Side-chain swaps in a minibinder for Candida albicans cyclin-4

The target is the cyclin N-terminal domain of G2/mitotic-specific cyclin-4 from Candida albicans.

Target sequence: EIFNYLHELENKFTPDPNYMDFQDDLKWEMRAVLIDWVVQVHARFNLFSETLYLTVNYIDRFLSKRRVSLSRFQLVGAVALFIAAKYEEINCPTVQEIAYMADNAYSIDEFLKAERFMIDVLEFDL

Starting binder sequence: SEEESIAALLGEVAELGEEFIEAADEAETEDEYLQAVDDFIEDVMEAAGGGKPLSEEVQVAILETIIKTVPRPYQADAFNRFFRALAELQ

This is the structural model for those sequences.
Amino acid sequence: EIFNYLHELENKFTPDPNYMDFQDDLKWEMRAVLIDWVVQVHARFNLFSETLYLTVNYIDRFLSKRRVSLSRFQLVGAVALFIAAKYEEINCPTVQEIAYMADNAYSIDEFLKAERFMIDVLEFDL
Amino acid sequence: SEEESIAALLGEVAELGEEFIEAADEAETEDEYLQAVDDFIEDVMEAAGGGKPLSEEVQVAILETIIKTVPRPYQADAFNRFFRALAELQ
């Protein structure tokens, strides 16, 4: 019984290794650039390595569960980093600072709505 | 008809992409690469009728061309330019 529960948790937190096959507009090469961008933002705020690992996990888990238009792809990365930083950091970047790193392509309202949505999709298993 | 308009614009993206690749080949600094990216995106938006949203197919074509052309160290900044330009159409 508990073995079955642990197996269910493992499946729940493991991204689908082929999730790009089910995305309409996204490609693996675009993910590589998104991750490079996240790494630069992470370094800019001098965040812990654990924050980066969580960010990548959140991105992959989210994209395994929801289709994302290309125009929102960078927002997914920025929101994942913000959530990860709130979990791991003593001094988390503000939402304004994260939004600025994305050249303010997304309003603060859009960012905060996307944050709530991502938390719901990941079922609070951050 | 909508499919014909997208196909026509994708043809223009390919032609403008060739001009972008030539400009990028002459670039020596990140600022020069990013200027070429901005010019490419602006030219596609003008070909699409200016100020109008781009189809997902055209957005993908632009980003794929940027990724193929811009050296890896500059791709994150080019990525920012692309998404900012899309946001301005909304």
């Amino acid at each position: 019984e508990i073995f079955n529960y642990l197996h269910e948790l493992e499946n729940k937190f493991t991204p689908d290794p082929n999730y790009m096959d089910f995305q309409d507009d996204l490609k693996w090469e675009m993910r590589a650039v998104l991750i490079d961008w996240v790494v630069q933002v992470h370094a800019r705020f001098n965040l812990f390595s654990e924050t980066l690992y969580l960010t990548v996990n959140y991105i992959d888990r989210f994209l395994s569960k929801r289709r994302v238009s290309l125009s929102r792809f960078q927002l997914v990365g920025a929101v994942a980093l913000f959530i990860a930083a709130k979990y791991e950091e003593i001094n988390c970047p503000t939402v304004q600072e994260i939004a600025y790193m994305a050249d303010n392509a997304y309003s603060i309202d859009e960012f905060l709505k996307a944050e709530r949505f991502m938390i719901d999709v990941l079922e609070f298993d951050l | 008809s909508e499919e014909e308009s997208i196909a026509a614009l994708l043809g223009e993206v390919a032609e403008l992409g060739e001009e972008f690749i030539e400009a990028a080949d002459e670039a020596e600094t990140e600022d020069e690469y990013l200027q070429a990216v901005d010019d490419f995106i602006e030219d596609v938006m003008e070909a699409a009728g200016g100020g109008k949203p781009l189809s997902e197919e055209v957005q993908v074509a632009i980003l794929e061309t940027i990724i193929k052309t811009v050296p890896r160290p500059y791709q994150a900044d080019a990525f920012n330019r692309f998404f900012r330009a899309l946001a301005e159409l909304q």

All structures and binding effects described here are predicted by computation, and none is measured in a laboratory.

1. Problem: On binder helix 4, Asn80 hydrogen-bonds to the target's Trp37, Gln74 and Met101 backbone, while Arg84 rests against target Asp103. How does N80R/R84K compare with the starting baseline?

Solution: It probably outperforms it and becomes the baseline. Arg80 trades those hydrogen bonds for a salt bridge to Asp103, while Lys84 bonds to that residue's backbone and touches target Ala105. Engaging this acidic loop may explain the gain, though neither swap can be credited alone.

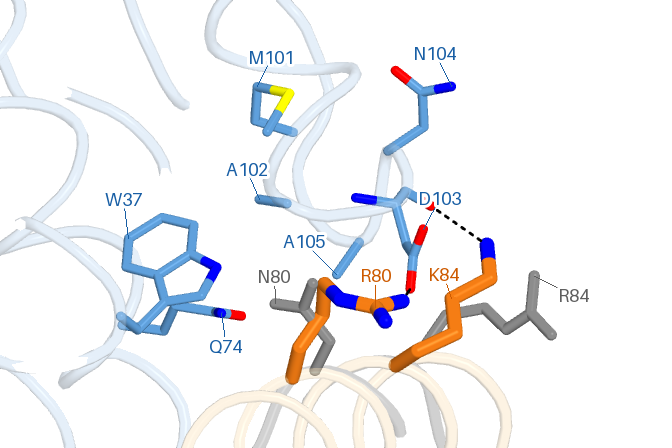
N80R/R84K near target Trp37, Gln74 and Asp103, with old side chains gray, new ones orange and target residues blue. Here and below, any dashes link polar atoms that lie close in one sampled model; the text follows the consensus of the predictions, so the two can differ.

2. Problem: Glu56 on binder helix 3 lies against target Asp25, and Leu86 on helix 4 grazes target Ser71. Can E56D/L86V be regarded as beneficial?

Solution: No, it is predicted to be detrimental, so the baseline stays. Asp56 keeps the like-charge pairing and Val86 touches Ser71. Binder Phe83 loses contact with target Ser71 and Phe73, which may contribute.

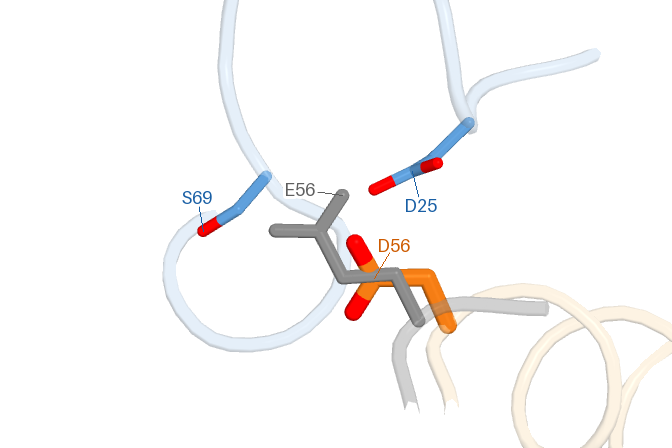
E56D beside target Asp25 and Ser69.

3. Problem: On binder helix 4, Pro73 has no steady target contact, while Phe83 lies against target Leu70, Ser71, Phe73 and Gln74. Briefly: P73R/F83N and binding?

Solution: A predicted improvement, and both swaps carry forward. Arg73 finds no steady partner, but Asn83 hydrogen-bonds to target Gln74 and Tyr106. Satisfying these polar groups plausibly beats covering them with a ring, although Arg73 could help indirectly.

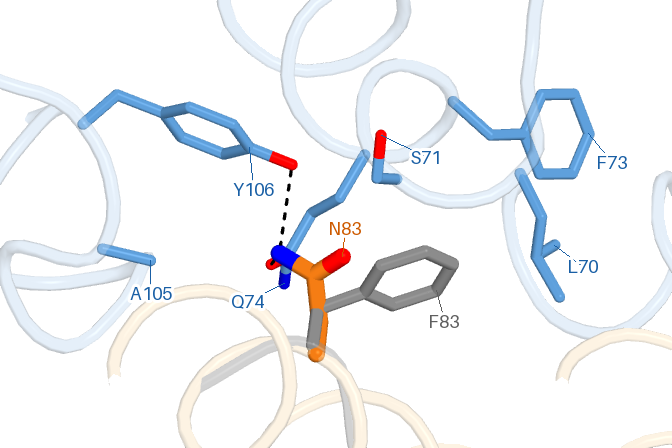
F83N among target Leu70, Gln74 and Tyr106.

4. Problem: Gln59 on binder helix 3 brushes target Leu70 and Ser71, and binder Asn83 bonds to target Gln74 and Tyr106. Is Q59W/N83Y worse at binding than the baseline?

Solution: Yes, slightly worse in the prediction, and it is dropped. Trp59 only skims Leu70. Tyr83 contacts Leu70, Ser71 and Gln74 and bonds to the Leu70 backbone, perhaps not quite compensating for the asparagine's lost bonds.

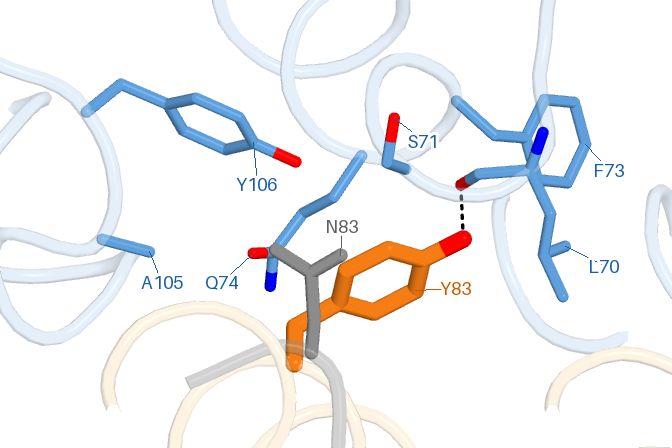
N83Y near target Leu70, Ser71 and Gln74.

5. Problem: On binder helix 4, Arg72 and Arg80 form salt bridges with target Asp36 and Asp103, respectively. What happens to binding with R72Y/R80K?

Solution: Predicted binding gets far weaker, and the baseline stands. The binder sits differently, with Tyr72 against target Tyr19, Trp28 and nearby residues, and Lys80 paired with target Glu10. The original bridges may help orient it, but this step cannot separate their roles.

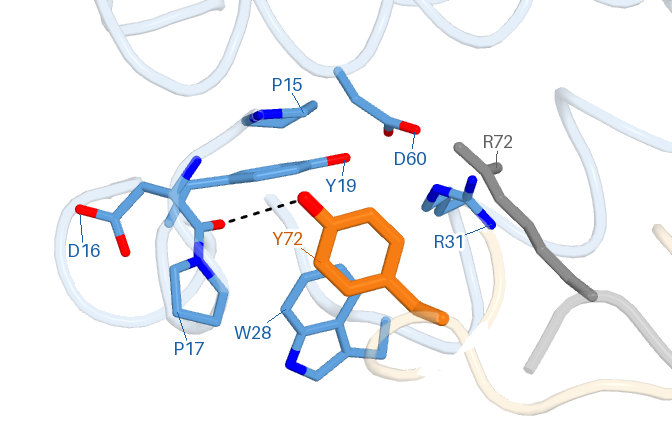
R72Y near target Asp16, Tyr19 and Trp28, with the old binder laid onto the new pose.

6. Problem: Leu63 on binder helix 3 contacts target Met30 and Leu70, and binder Arg80 pairs with target Asp103. How does L63M/R80N compare with the baseline?

Solution: It probably matches it and is not kept. Met63 retains only Leu70, while Asn80 touches target Trp37 and bonds to target Gln74, possibly offsetting the lost salt bridge.

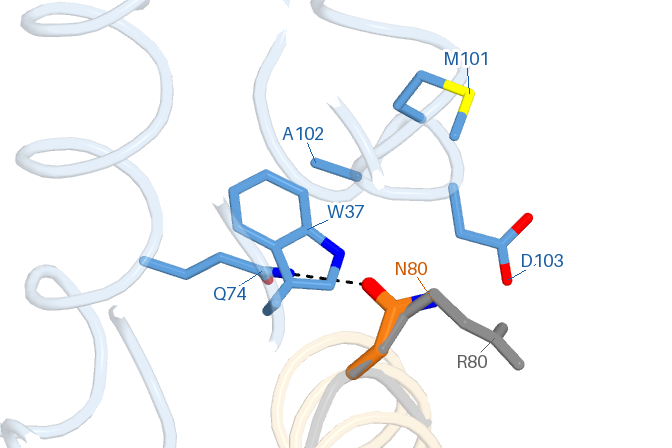
R80N near target Trp37, Gln74 and Asp103.

7. Problem: Binder Arg80 pairs with target Asp103, and binder Asn83 bonds to target Gln74 and Tyr106. Can R80N/N83T be considered helpful?

Solution: No, it is computed to be harmful and is set aside. Asn80 again bonds to Gln74, whereas Thr83 touches Gln74 and Tyr106 without hydrogen bonds. Since step 6 tolerates R80N, losing the amide at 83 is the likelier cause.

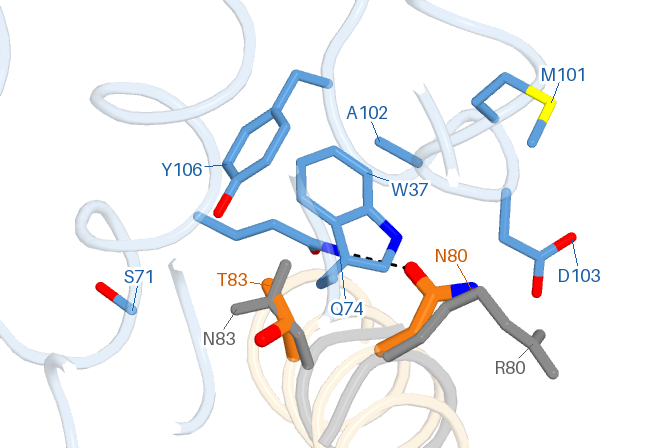
R80N/N83T near target Gln74, Asp103 and Tyr106.

8. Problem: On binder helix 4, Gln75 touches target Val33, and Lys84 engages the target's Asp103 backbone and Ala105. In short: Q75A/K84R and binding?

Solution: Essentially no predicted effect, so the baseline remains. Ala75 still reaches Val33, and Arg84 bonds to the target backbone at Asp103 and Asn104. Either long, basic side chain seems to suit this loop.

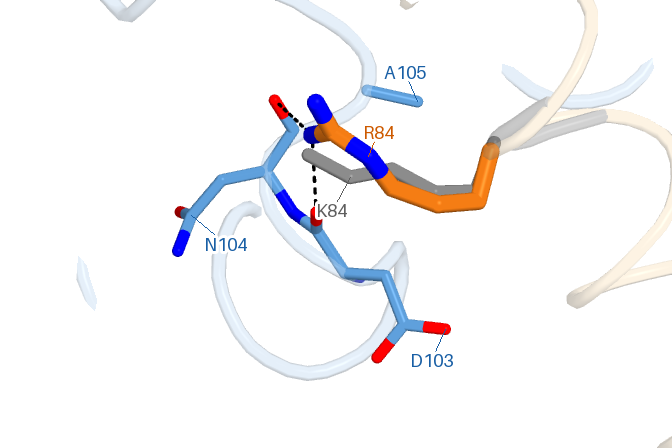
K84R beside target Asp103, Asn104 and Ala105.

9. Problem: Ala23 on binder helix 1 has no steady target partner, and binder Glu56 sits near target Asp25. Is A23D/E56D a worse binder than the baseline?

Solution: No, it is modelled as equivalent and is not retained. Asp23 stays unengaged, and Asp56 leaves a negative charge near Asp25. This tolerance points toward L86V as the trouble in step 2, although the baseline differs.

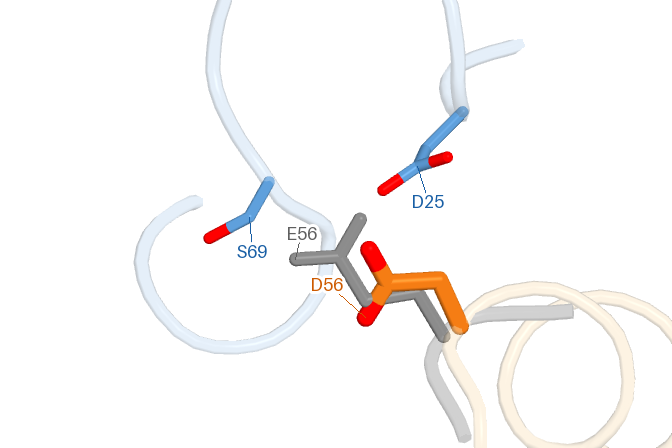
E56D with target Asp25 and Ser69.

10. Problem: Ser5 on binder helix 1 and Asp31 on helix 2 make no lasting target contact. What happens if we go with S5A/D31E?

Solution: Nothing much; predicted binding is roughly unchanged, and the baseline holds. Neither new residue engages the target, which probably explains the indifference.

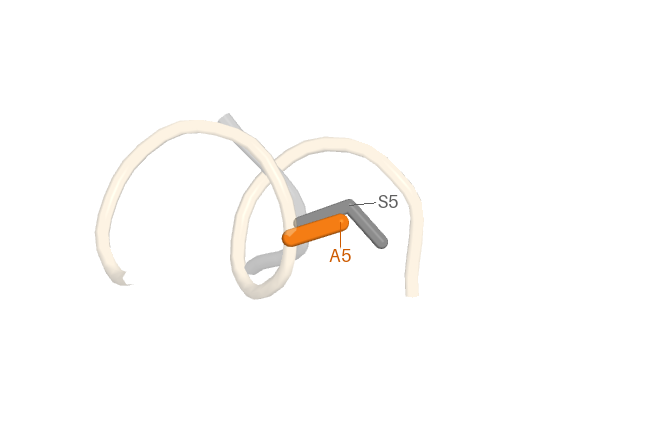
S5A, with no target residue close enough to draw.

11. Problem: Binder Gln75 rests on target Val33, and binder Lys84 bonds to the target's Asp103 backbone. How does Q75V/K84I fare against the baseline?

Solution: It probably underperforms by a wide margin and is discarded. The binder cannot be placed reliably, so no contacts explain the result. Both new side chains branch close to the backbone, which may strain helix 4, and neither can hydrogen-bond.

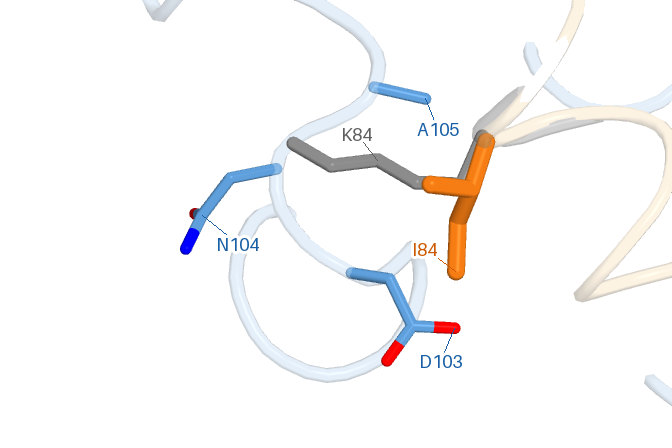
K84I with target Asp103, Asn104 and Ala105.

12. Problem: Ala48 on binder helix 2 lacks a steady target contact, while binder Arg80 pairs with target Asp103. Can A48S/R80N be counted as beneficial?

Solution: No, it is predicted to be inconsequential and is left behind. Ser48 remains unengaged, and Asn80 bonds to the target's Gln74 and Met101 backbone. Position 80 apparently has alternative polar partners of similar value.

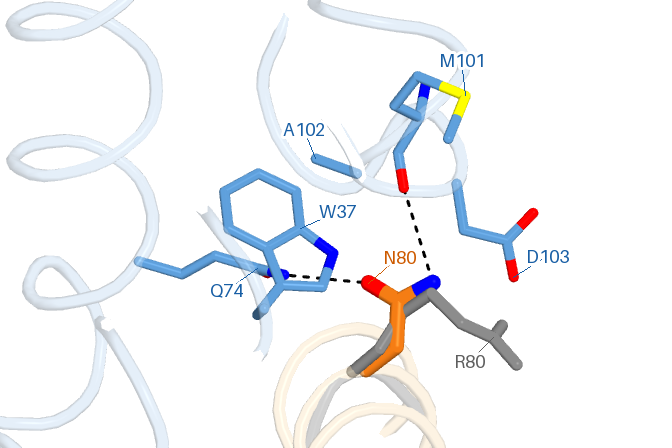
R80N near target Gln74, Met101 and Asp103.

13. Problem: On binder helix 4, Ala76 nestles against target Asp36 and Trp37, and Asn83 bonds to target Gln74 and Tyr106. Briefly: A76S/N83H and binding?

Solution: A large predicted impairment, so the baseline stays. Ser76 bonds to the target backbone at Trp37, and His83 does so at Leu70. Losing the asparagine's bonds may hurt, but step 4 loses them at little cost, so the size of this drop is unexplained.

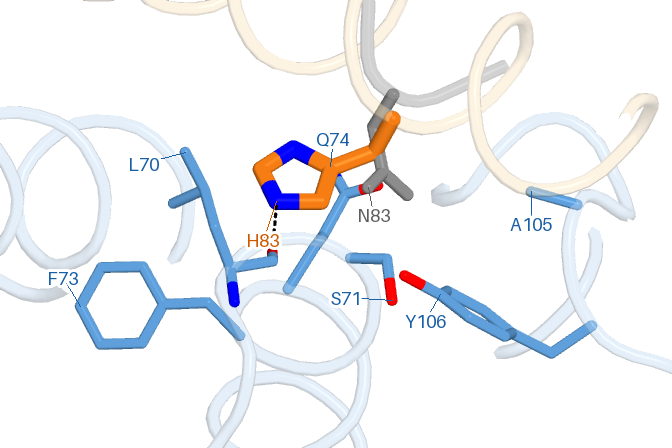
N83H near target Leu70, Ser71 and Gln74.

14. Problem: On binder helix 4, Asp77 grazes target Gln40, and Lys84 engages the target's Asp103 backbone and Ala105. Does D77S/K84I bind worse than the baseline?

Solution: Yes, it is expected to, and it is dropped. Ser77 has no steady partner, and Ile84 touches Asp103 without the backbone bond. Together with step 11, this suggests that position 84 prefers a hydrogen-bond donor, though K84I is never tested alone.

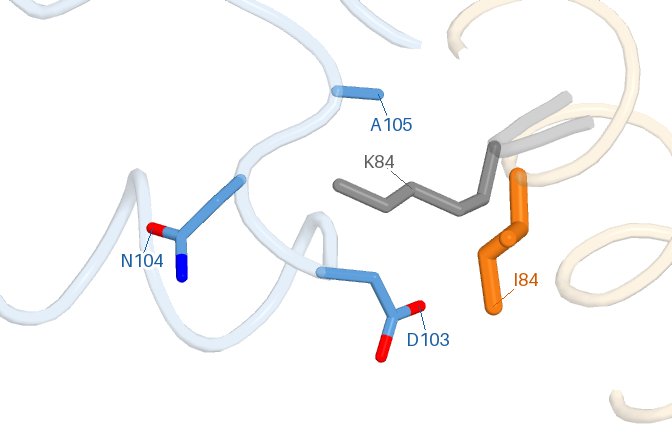
K84I beside target Asp103 and Ala105.

15. Problem: Leu10 on binder helix 1 has no steady target contact, and Ala87 on helix 4 touches target Ala105. What happens to binding with L10A/A87Q?

Solution: Predicted binding improves slightly, and both swaps are kept. Ala10 stays unengaged, while Gln87 keeps Ala105, reaches target Tyr106 and bonds to the target's Ser71 backbone. Its longer polar side chain is the likelier contributor, though the swaps come together.

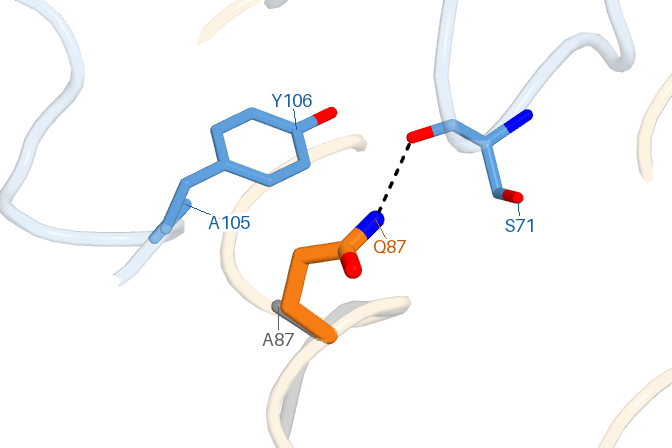
A87Q among target Ser71, Ala105 and Tyr106.

The best design overall carries L10A/P73R/N80R/F83N/R84K/A87Q. It is predicted to bind far better than the start, with a confidently modelled interface.

Final sequence: SEEESIAALAGEVAELGEEFIEAADEAETEDEYLQAVDDFIEDVMEAAGGGKPLSEEVQVAILETIIKTVPRRYQADAFRRFNKALQELQ

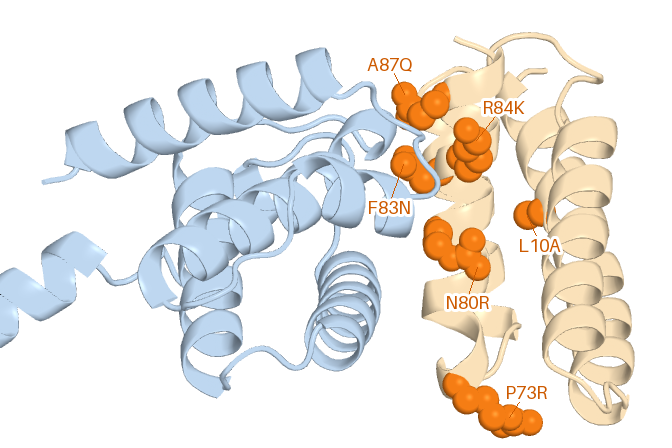
The whole final complex, with the target pale blue, the binder pale orange and side chains that differ from the start as orange spheres.

The predictions favor a nonpolar patch on binder helices 3 and 4, where Val60, Leu63, Ile67 and Phe79 together cover target Met30, Val33, Leu34, Leu70 and Phe73. Small binder Ala76 fits against target Trp37, and binder Glu64 and Arg72 form salt bridges with target Lys27 and Asp36, respectively.

Further along helix 4, they favor polar side chains: asparagine at 83 for target Gln74 and Tyr106, lysine or arginine at 84 for the target's Asp103 backbone, arginine or asparagine at 80, and perhaps glutamine at 87.

Because the swaps come in pairs, the warnings are inferences. The predictions argue against aromatic residues or threonine at binder position 83, isoleucine at 84, and the combinations R72Y/R80K and A76S/N83H.